# Fitting antibody loops to a Mucilaginibacter DUF3601 protein

A protein surface that mixes aromatic rings with charged side chains makes competing demands. A binder gains by covering the greasy parts, but every polar group it buries loses water and needs a new partner. Our target, a DUF3601 domain-containing protein from Mucilaginibacter, presents such a surface across strands, helices and loops.

Target sequence: MSSDEFNKLGYHKKTEAVLTGTFLADRLTDHFYVKLYNLDNFYIEVFFDDRSHLIVKFRAFEHTLFVLPYLEEVKIAV

Starting antibody Fv: VH: QVQLVQSGAEVKKPGASVKVSCKAFGYTFIMYNIHWVRQAPGQGLEWVGWIDPNSGFTNYAQKFQGRVTMTRDTSISTAYMELSRLRSDDTAVYYCAREAEALNALDIWGQGTMVTVSS VL: DIQMTQSPSSVSASVGDRVTIACRASESINIFLNWYQQRPGKAPQLLIYAASYLESGVPSRFSGSGSGTDFTLTINSLQPEDFATYYCQQDIIDPFTFGGGTKLEIK

The two are predicted to dock like this:
Amino acid sequence: MSSDEFNKLGYHKKTEAVLTGTFLADRLTDHFYVKLYNLDNFYIEVFFDDRSHLIVKFRAFEHTLFVLPYLEEVKIAV
Amino acid sequence: QVQLVQSGAEVKKPGASVKVSCKAFGYTFIMYNIHWVRQAPGQGLEWVGWIDPNSGFTNYAQKFQGRVTMTRDTSISTAYMELSRLRSDDTAVYYCAREAEALNALDIWGQGTMVTVSS
Amino acid sequence: DIQMTQSPSSVSASVGDRVTIACRASESINIFLNWYQQRPGKAPQLLIYAASYLESGVPSRFSGSGSGTDFTLTINSLQPEDFATYYCQQDIIDPFTFGGGTKLEIK
């Protein structure tokens, strides 16, 4: 599956597709818990709202620049 | 610091096309979707569509399907909206806006570009 | 498409008043509701996202509530700068439609 094909999926189908991927890392933001997955040749961020515990966004990307927050958060927290 | 800067006002005749630019500053352009929203004089906000600057993938409101084209140039951090076969009721301020990292809220807006369509 | 209905279309109020603005979705949008403020001649600005989260730099006199189909923006103790037009927007599914707006005018 390509990142473009993933982006066309509905919410429930995106959730199913993510479950076939590999969990890589997570990070915290002010209001969101974010999980990073690898699926095929791209990455998916899954944003969970802390208040409702719902998935509020999927962000699919191929560019490794998007991975930096997971490394930078570890450095900042130390 | 973080901002979107749009091209200047345009005056067009019916049947022409217009291309509005939106240059991003102070953030990594490809990490955030860009939406386009218009507002006719004295009217409310109308969503036109969005573009993913990373892939170039676009999604348009059905009303604009076939007349609007959204593109970008990642080398200069700039998004574009082109609207063809202009009519007088396309007269509006056209805004670009950045989609937030989480959710689809529009957290940063350009200053707007007035497009006037008149004979 | 999800239709967003705002009420009232306009409201007159005085500095210091408490004002509420309603937004209704044609189908459930859970918490996926944003509020924007537009001052005359300016671009809109994000006030509230996810129904009730205040955007950074927004005064605490603004609050949002609701889920499902019925949402409210509340402004406590109106200030002169709050006289503007307010828009709700759903962001659960494309097209990300806006409400018709509520113009808040000085009485």

Residues are numbered sequentially along each chain, without an antibody numbering scheme. All structures and binding changes here are computational predictions, not experimental observations. Each design adds one mutation to the working design, the best so far, and is compared with it.

## 1. Light-chain F32→Y

Light-chain F32→Y, in CDR-L1, scores below the starting design. Tyrosine keeps the aromatic ring and adds a hydroxyl. Neither version can be placed reliably on the target, so contacts cannot explain the difference. The start remains the working design.

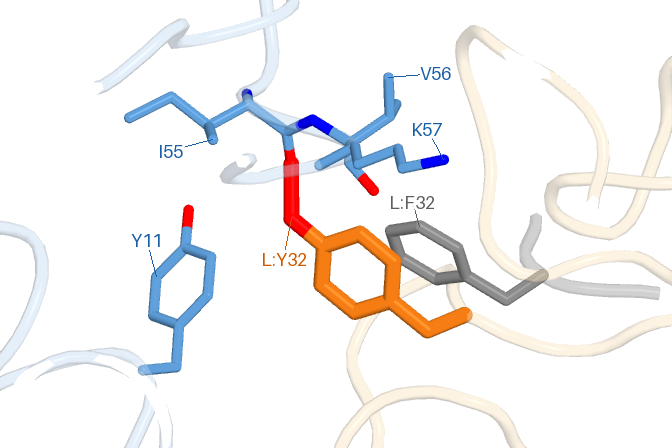
Light-chain F32→Y, with the old side chain in gray, the new one in orange, and target Y11, I55, V56 and K57 in blue. Each close-up shows one of several predicted models, with close polar atoms joined by dashes; the description keeps to bonds found in a majority of the models.

## 2. Light-chain F32→N

With light-chain F32→N, predicted affinity increases sharply. The antibody now has a well-defined placement, in which the asparagine rests against target V56 and hydrogen-bonds to its backbone. A compact amide probably suits this spot because it can satisfy a backbone polar group without the bulk of either aromatic ring. This becomes the working design.

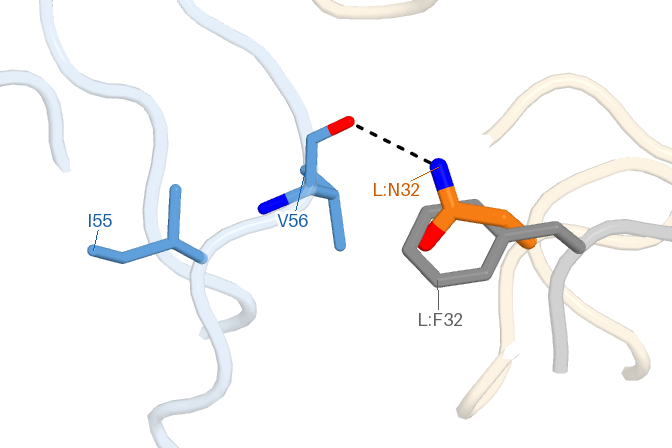
Light-chain F32→N beside target I55 and V56.

## 3. Light-chain N32→Q

Light-chain N32→Q gives a poorer predicted binder. Glutamine keeps both interactions with target V56, but contacts shift elsewhere: heavy-chain N54 leaves target F66, heavy-chain N104 leaves target K57, and heavy-chain I30 picks up target H63. Accommodating the extra methylene may nudge the whole antibody into a less favorable position. Asparagine stays.

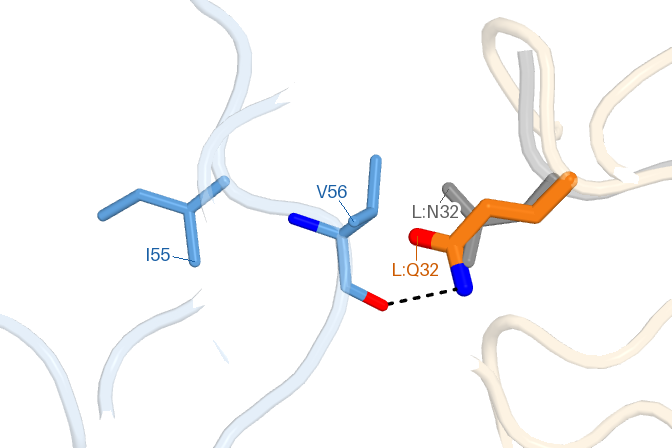
Light-chain N32→Q with target I55 and V56.

## 4. Light-chain I31→L

The modelled interaction gets weaker with light-chain I31→L in CDR-L1. Isoleucine lies against target D49 and V56, whereas leucine reaches only D49. The two side chains are isomers, so shape is the likely cause: branching nearer the backbone seems to put carbon where the target valine can meet it. Isoleucine is retained.

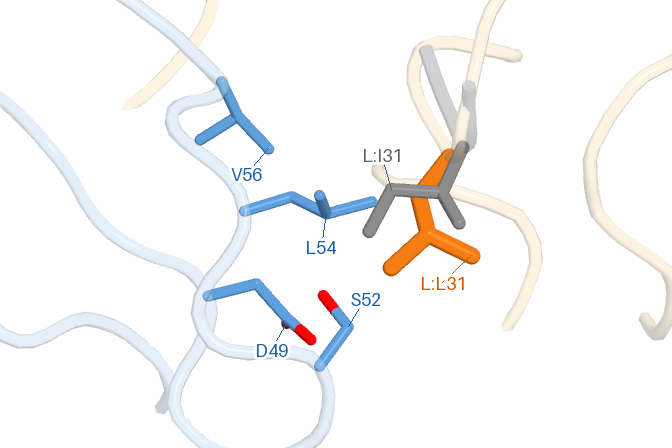
Light-chain I31→L among target D49, S52, L54 and V56.

## 5. Heavy-chain M31→F

Heavy-chain M31→F, in CDR-H1, leaves predicted affinity about the same. Both hydrophobic side chains cover target L65 and F66, although the position's backbone hydrogen bond to target R59 disappears. Meanwhile, heavy-chain N104 gains a hydrogen bond to the backbone of target V56, and heavy-chain I30 loses touch with target L65. These changes may offset one another, and methionine stays.

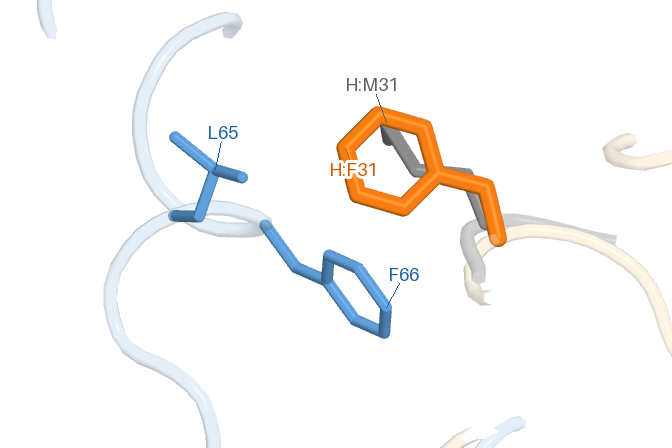
Heavy-chain M31→F next to target L65 and F66.

## 6. Light-chain Y53→H

Predicted affinity is lower after light-chain Y53→H in CDR-L2. Tyrosine spans target H31, F32, D49 and R51, hydrogen-bonding to the last two. Histidine keeps only the H31 contact and the D49 bond. Light-chain Y49 also loses target H31, and heavy-chain I30 loses target L65. The smaller ring apparently cannot bridge the aromatic and charged parts of this patch, so the working design keeps tyrosine.

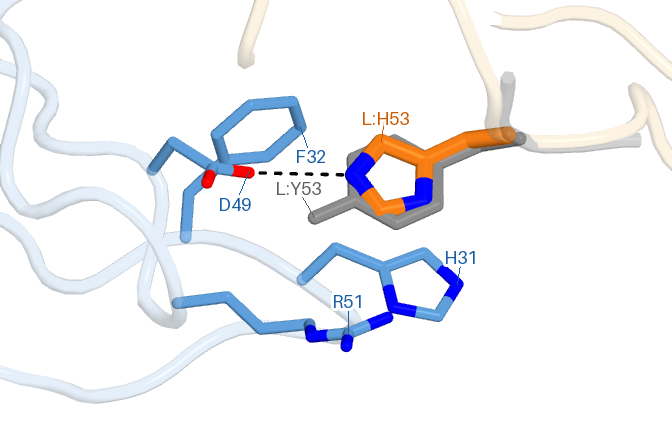
Light-chain Y53→H with target H31, F32, D49 and R51.

## 7. Light-chain A50→G

Light-chain A50→G, also in CDR-L2, scores about level with the working design. The alanine methyl only grazes target F32, and glycine makes no lasting contact. That methyl seems to contribute little, but removing it offers no advantage, so alanine remains.

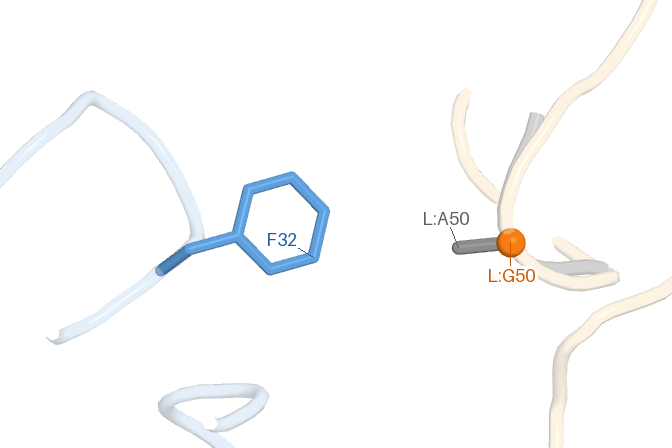
Light-chain A50→G near target F32.

## 8. Heavy-chain I30→P

With heavy-chain I30→P in CDR-H1, the modelled interaction is essentially unchanged. Isoleucine sits against target L65, while proline just brushes target F66. Proline also restricts the backbone, so tolerance of it suggests an undemanding position at the edge of the interface. The mutation is not carried forward.

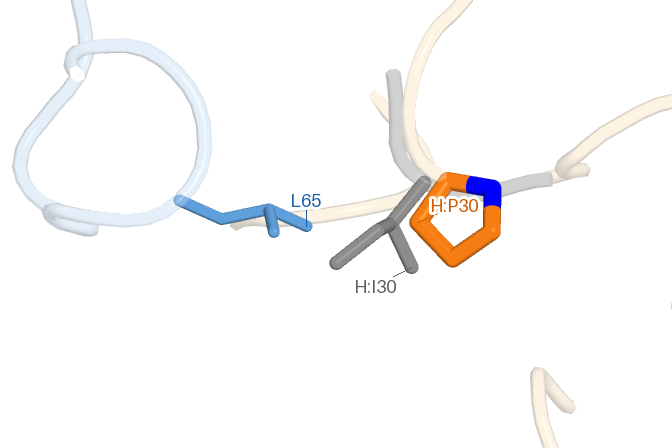
Heavy-chain I30→P near target L65.

## 9. Light-chain I93→D

Light-chain I93→D, in CDR-L3, makes a far better predicted binder. Isoleucine has no persistent contact with the target. Aspartate settles against target G10 and Y11 and hydrogen-bonds to the Y11 backbone, while heavy-chain I30 lets go of target L65.

A carboxylate is a good acceptor for a backbone NH, so the gain plausibly comes from turning an idle hydrophobic side chain into a polar anchor. The mutation joins light-chain N32 in the working design.

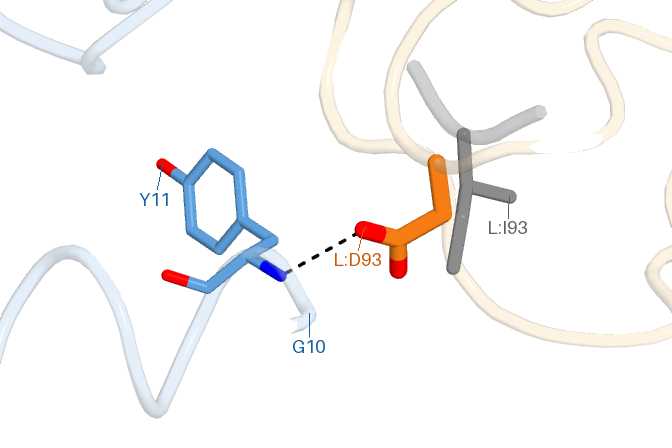
Light-chain I93→D beside target G10 and Y11.

## 10. Heavy-chain L103→V

Predicted affinity is higher with heavy-chain L103→V in CDR-H3. Leucine contacts target F32 and hydrogen-bonds through its own backbone to target K57. Valine loses that bond but touches both F32 and V56 on the target. Its shorter, beta-branched shape may fit these two hydrophobic residues well enough to outweigh the loss. Valine enters the working design.

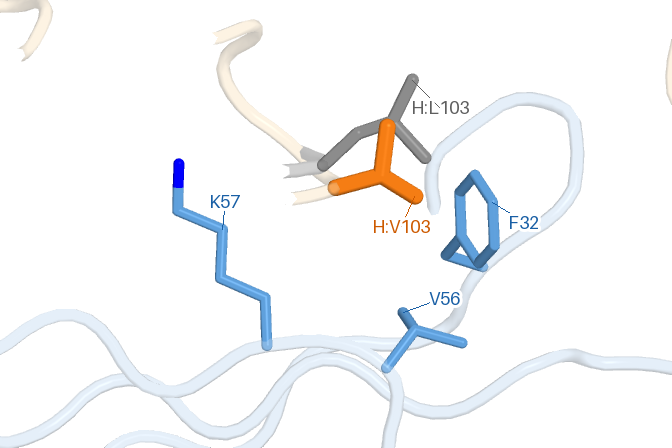
Heavy-chain L103→V with target F32, V56 and K57.

## 11. Heavy-chain I30→F

Heavy-chain I30→F makes little difference to predicted affinity. In the current working design, isoleucine only skims target F66, and phenylalanine makes fuller contact with it. Pairing two rings brings no evident reward, which, like the proline result, suggests a peripheral position. Isoleucine stays.

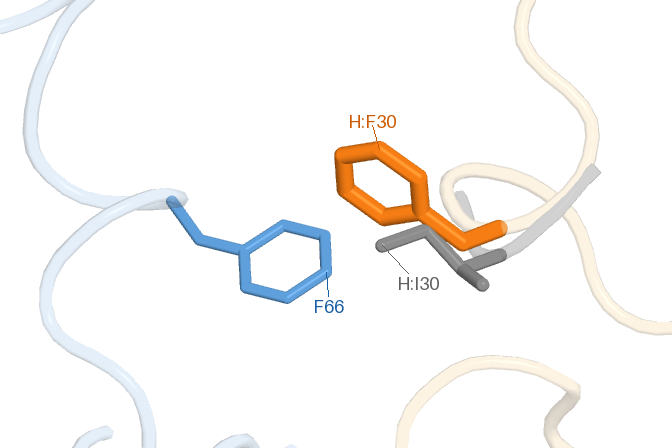
Heavy-chain I30→F next to target F66.

## 12. Heavy-chain E101→D

The design with heavy-chain E101→D, in CDR-H3, is a comparable predicted binder. Glutamate forms salt bridges with target R27 and R59. The shorter aspartate reaches only R59, while keeping its backbone hydrogen bond to target K57.

Elsewhere, heavy-chain N54 meets target F66 and the heavy-chain V103 backbone bonds to target K57, but the heavy-chain M31 backbone loses its bond to target R59. The second salt bridge may be dispensable, or these shifts may compensate for it. Glutamate is kept.

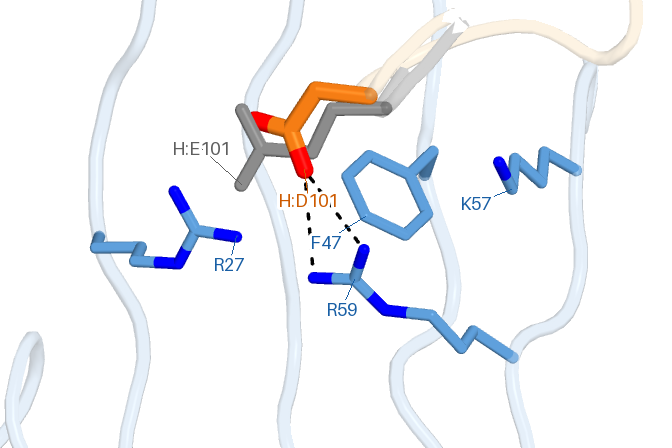
Heavy-chain E101→D among target R27, F47, K57 and R59.

## 13. Light-chain N30→Q

Predicted affinity holds roughly steady with light-chain N30→Q in CDR-L1. Both amides hydrogen-bond to target Y11 and lean on target L54. Glutamine adds packing against Y11, and heavy-chain N54 gains contact with target F66. There seems to be more room for a longer amide here than at light-chain position 32, but without a clear benefit, asparagine remains.

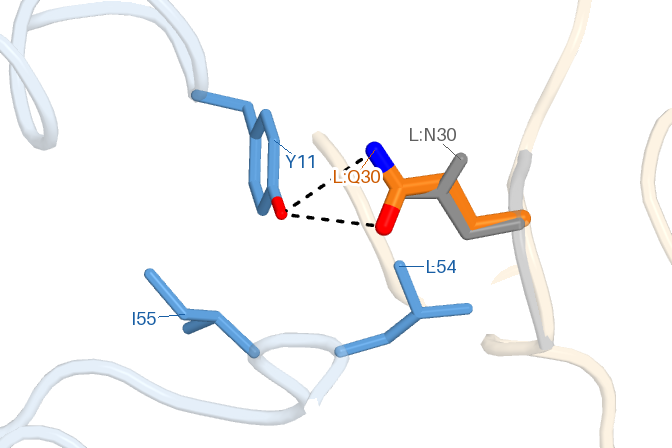
Light-chain N30→Q with target Y11, L54 and I55.

## 14. Heavy-chain A102→W

Heavy-chain A102→W, in CDR-H3, scores much the same as the working design. Alanine touches target F32 and F47, and tryptophan extends that footprint to target R27, T29 and V34. However, heavy-chain E101 loses its salt bridge with target R59. The large ring may gain about as much in packing as it costs its neighbor, and it is not adopted.

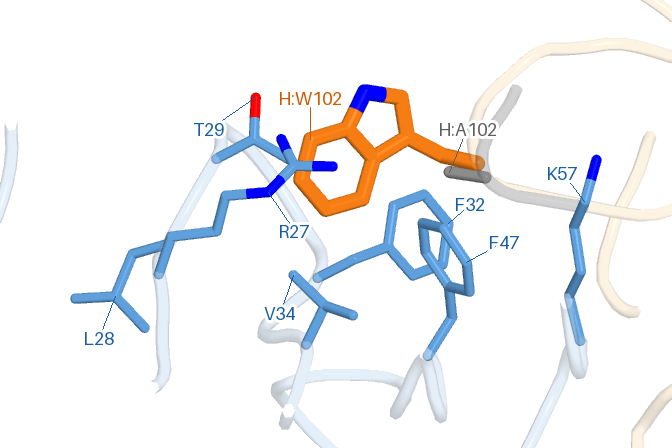
Heavy-chain A102→W among target R27, T29, F32, V34 and F47.

## 15. Heavy-chain M31→V

After heavy-chain M31→V, the modelled interaction is about as strong as before. Valine preserves the contact with target F66 and the hydrogen bond from its own backbone to target R59, while heavy-chain N54 also reaches F66. Together with the phenylalanine result, this suggests that several hydrophobic shapes serve here. Methionine stays.

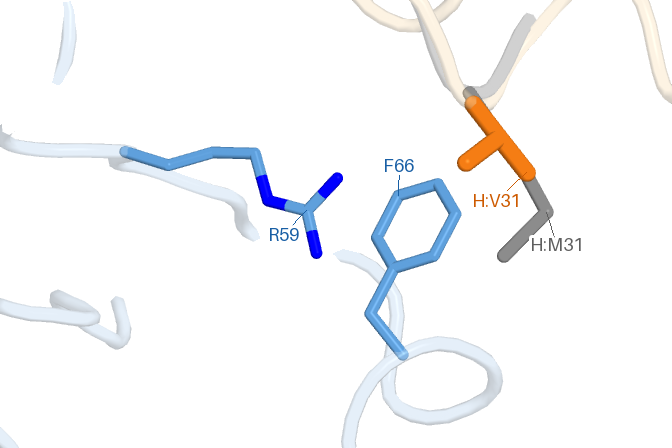
Heavy-chain M31→V beside target R59 and F66.

## What this target wants from a binder

The best design overall is design 10, which combines light-chain F32→N, light-chain I93→D and heavy-chain L103→V. Its predicted affinity is far higher than that of the start, and its interface is modelled with confidence.

Final sequence: VH: QVQLVQSGAEVKKPGASVKVSCKAFGYTFIMYNIHWVRQAPGQGLEWVGWIDPNSGFTNYAQKFQGRVTMTRDTSISTAYMELSRLRSDDTAVYYCAREAEAVNALDIWGQGTMVTVSS VL: DIQMTQSPSSVSASVGDRVTIACRASESININLNWYQQRPGKAPQLLIYAASYLESGVPSRFSGSGSGTDFTLTINSLQPEDFATYYCQQDIDDPFTFGGGTKLEIK

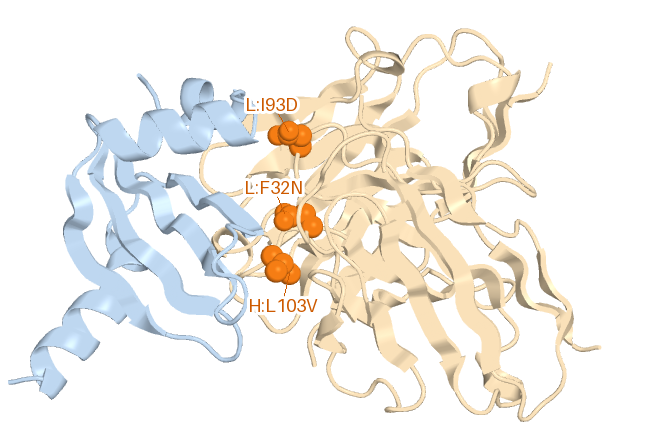
The final complex, with the target in pale blue, the antibody in pale orange, and side chains that differ from the start as orange spheres.

Above all, the predictions favor short polar side chains that can pair with the target's backbone: light-chain N32 at target V56, and light-chain D93 at target Y11. They also favor beta-branched hydrophobic residues, light-chain I31 and heavy-chain V103, against target V56. Light-chain Y53 supplies both a ring and a hydroxyl for the mixed patch around target F32 and D49.

CDR-H3 matches the target's basic residues with acids, pairing heavy-chain E99 with target K57 and heavy-chain E101 with target R27 and R59, though aspartate serves about equally well at the latter position. Heavy-chain positions 30, 31 and 102 and light-chain positions 30 and 50 accept the mutations tried, with no clear reward for extra bulk.

The predictions argue against an aromatic ring or a longer amide at light-chain 32, leucine at light-chain 31 or heavy-chain 103, and histidine at light-chain 53. On this surface, they favor a side chain whose length and branching match its partner over one that simply covers more area.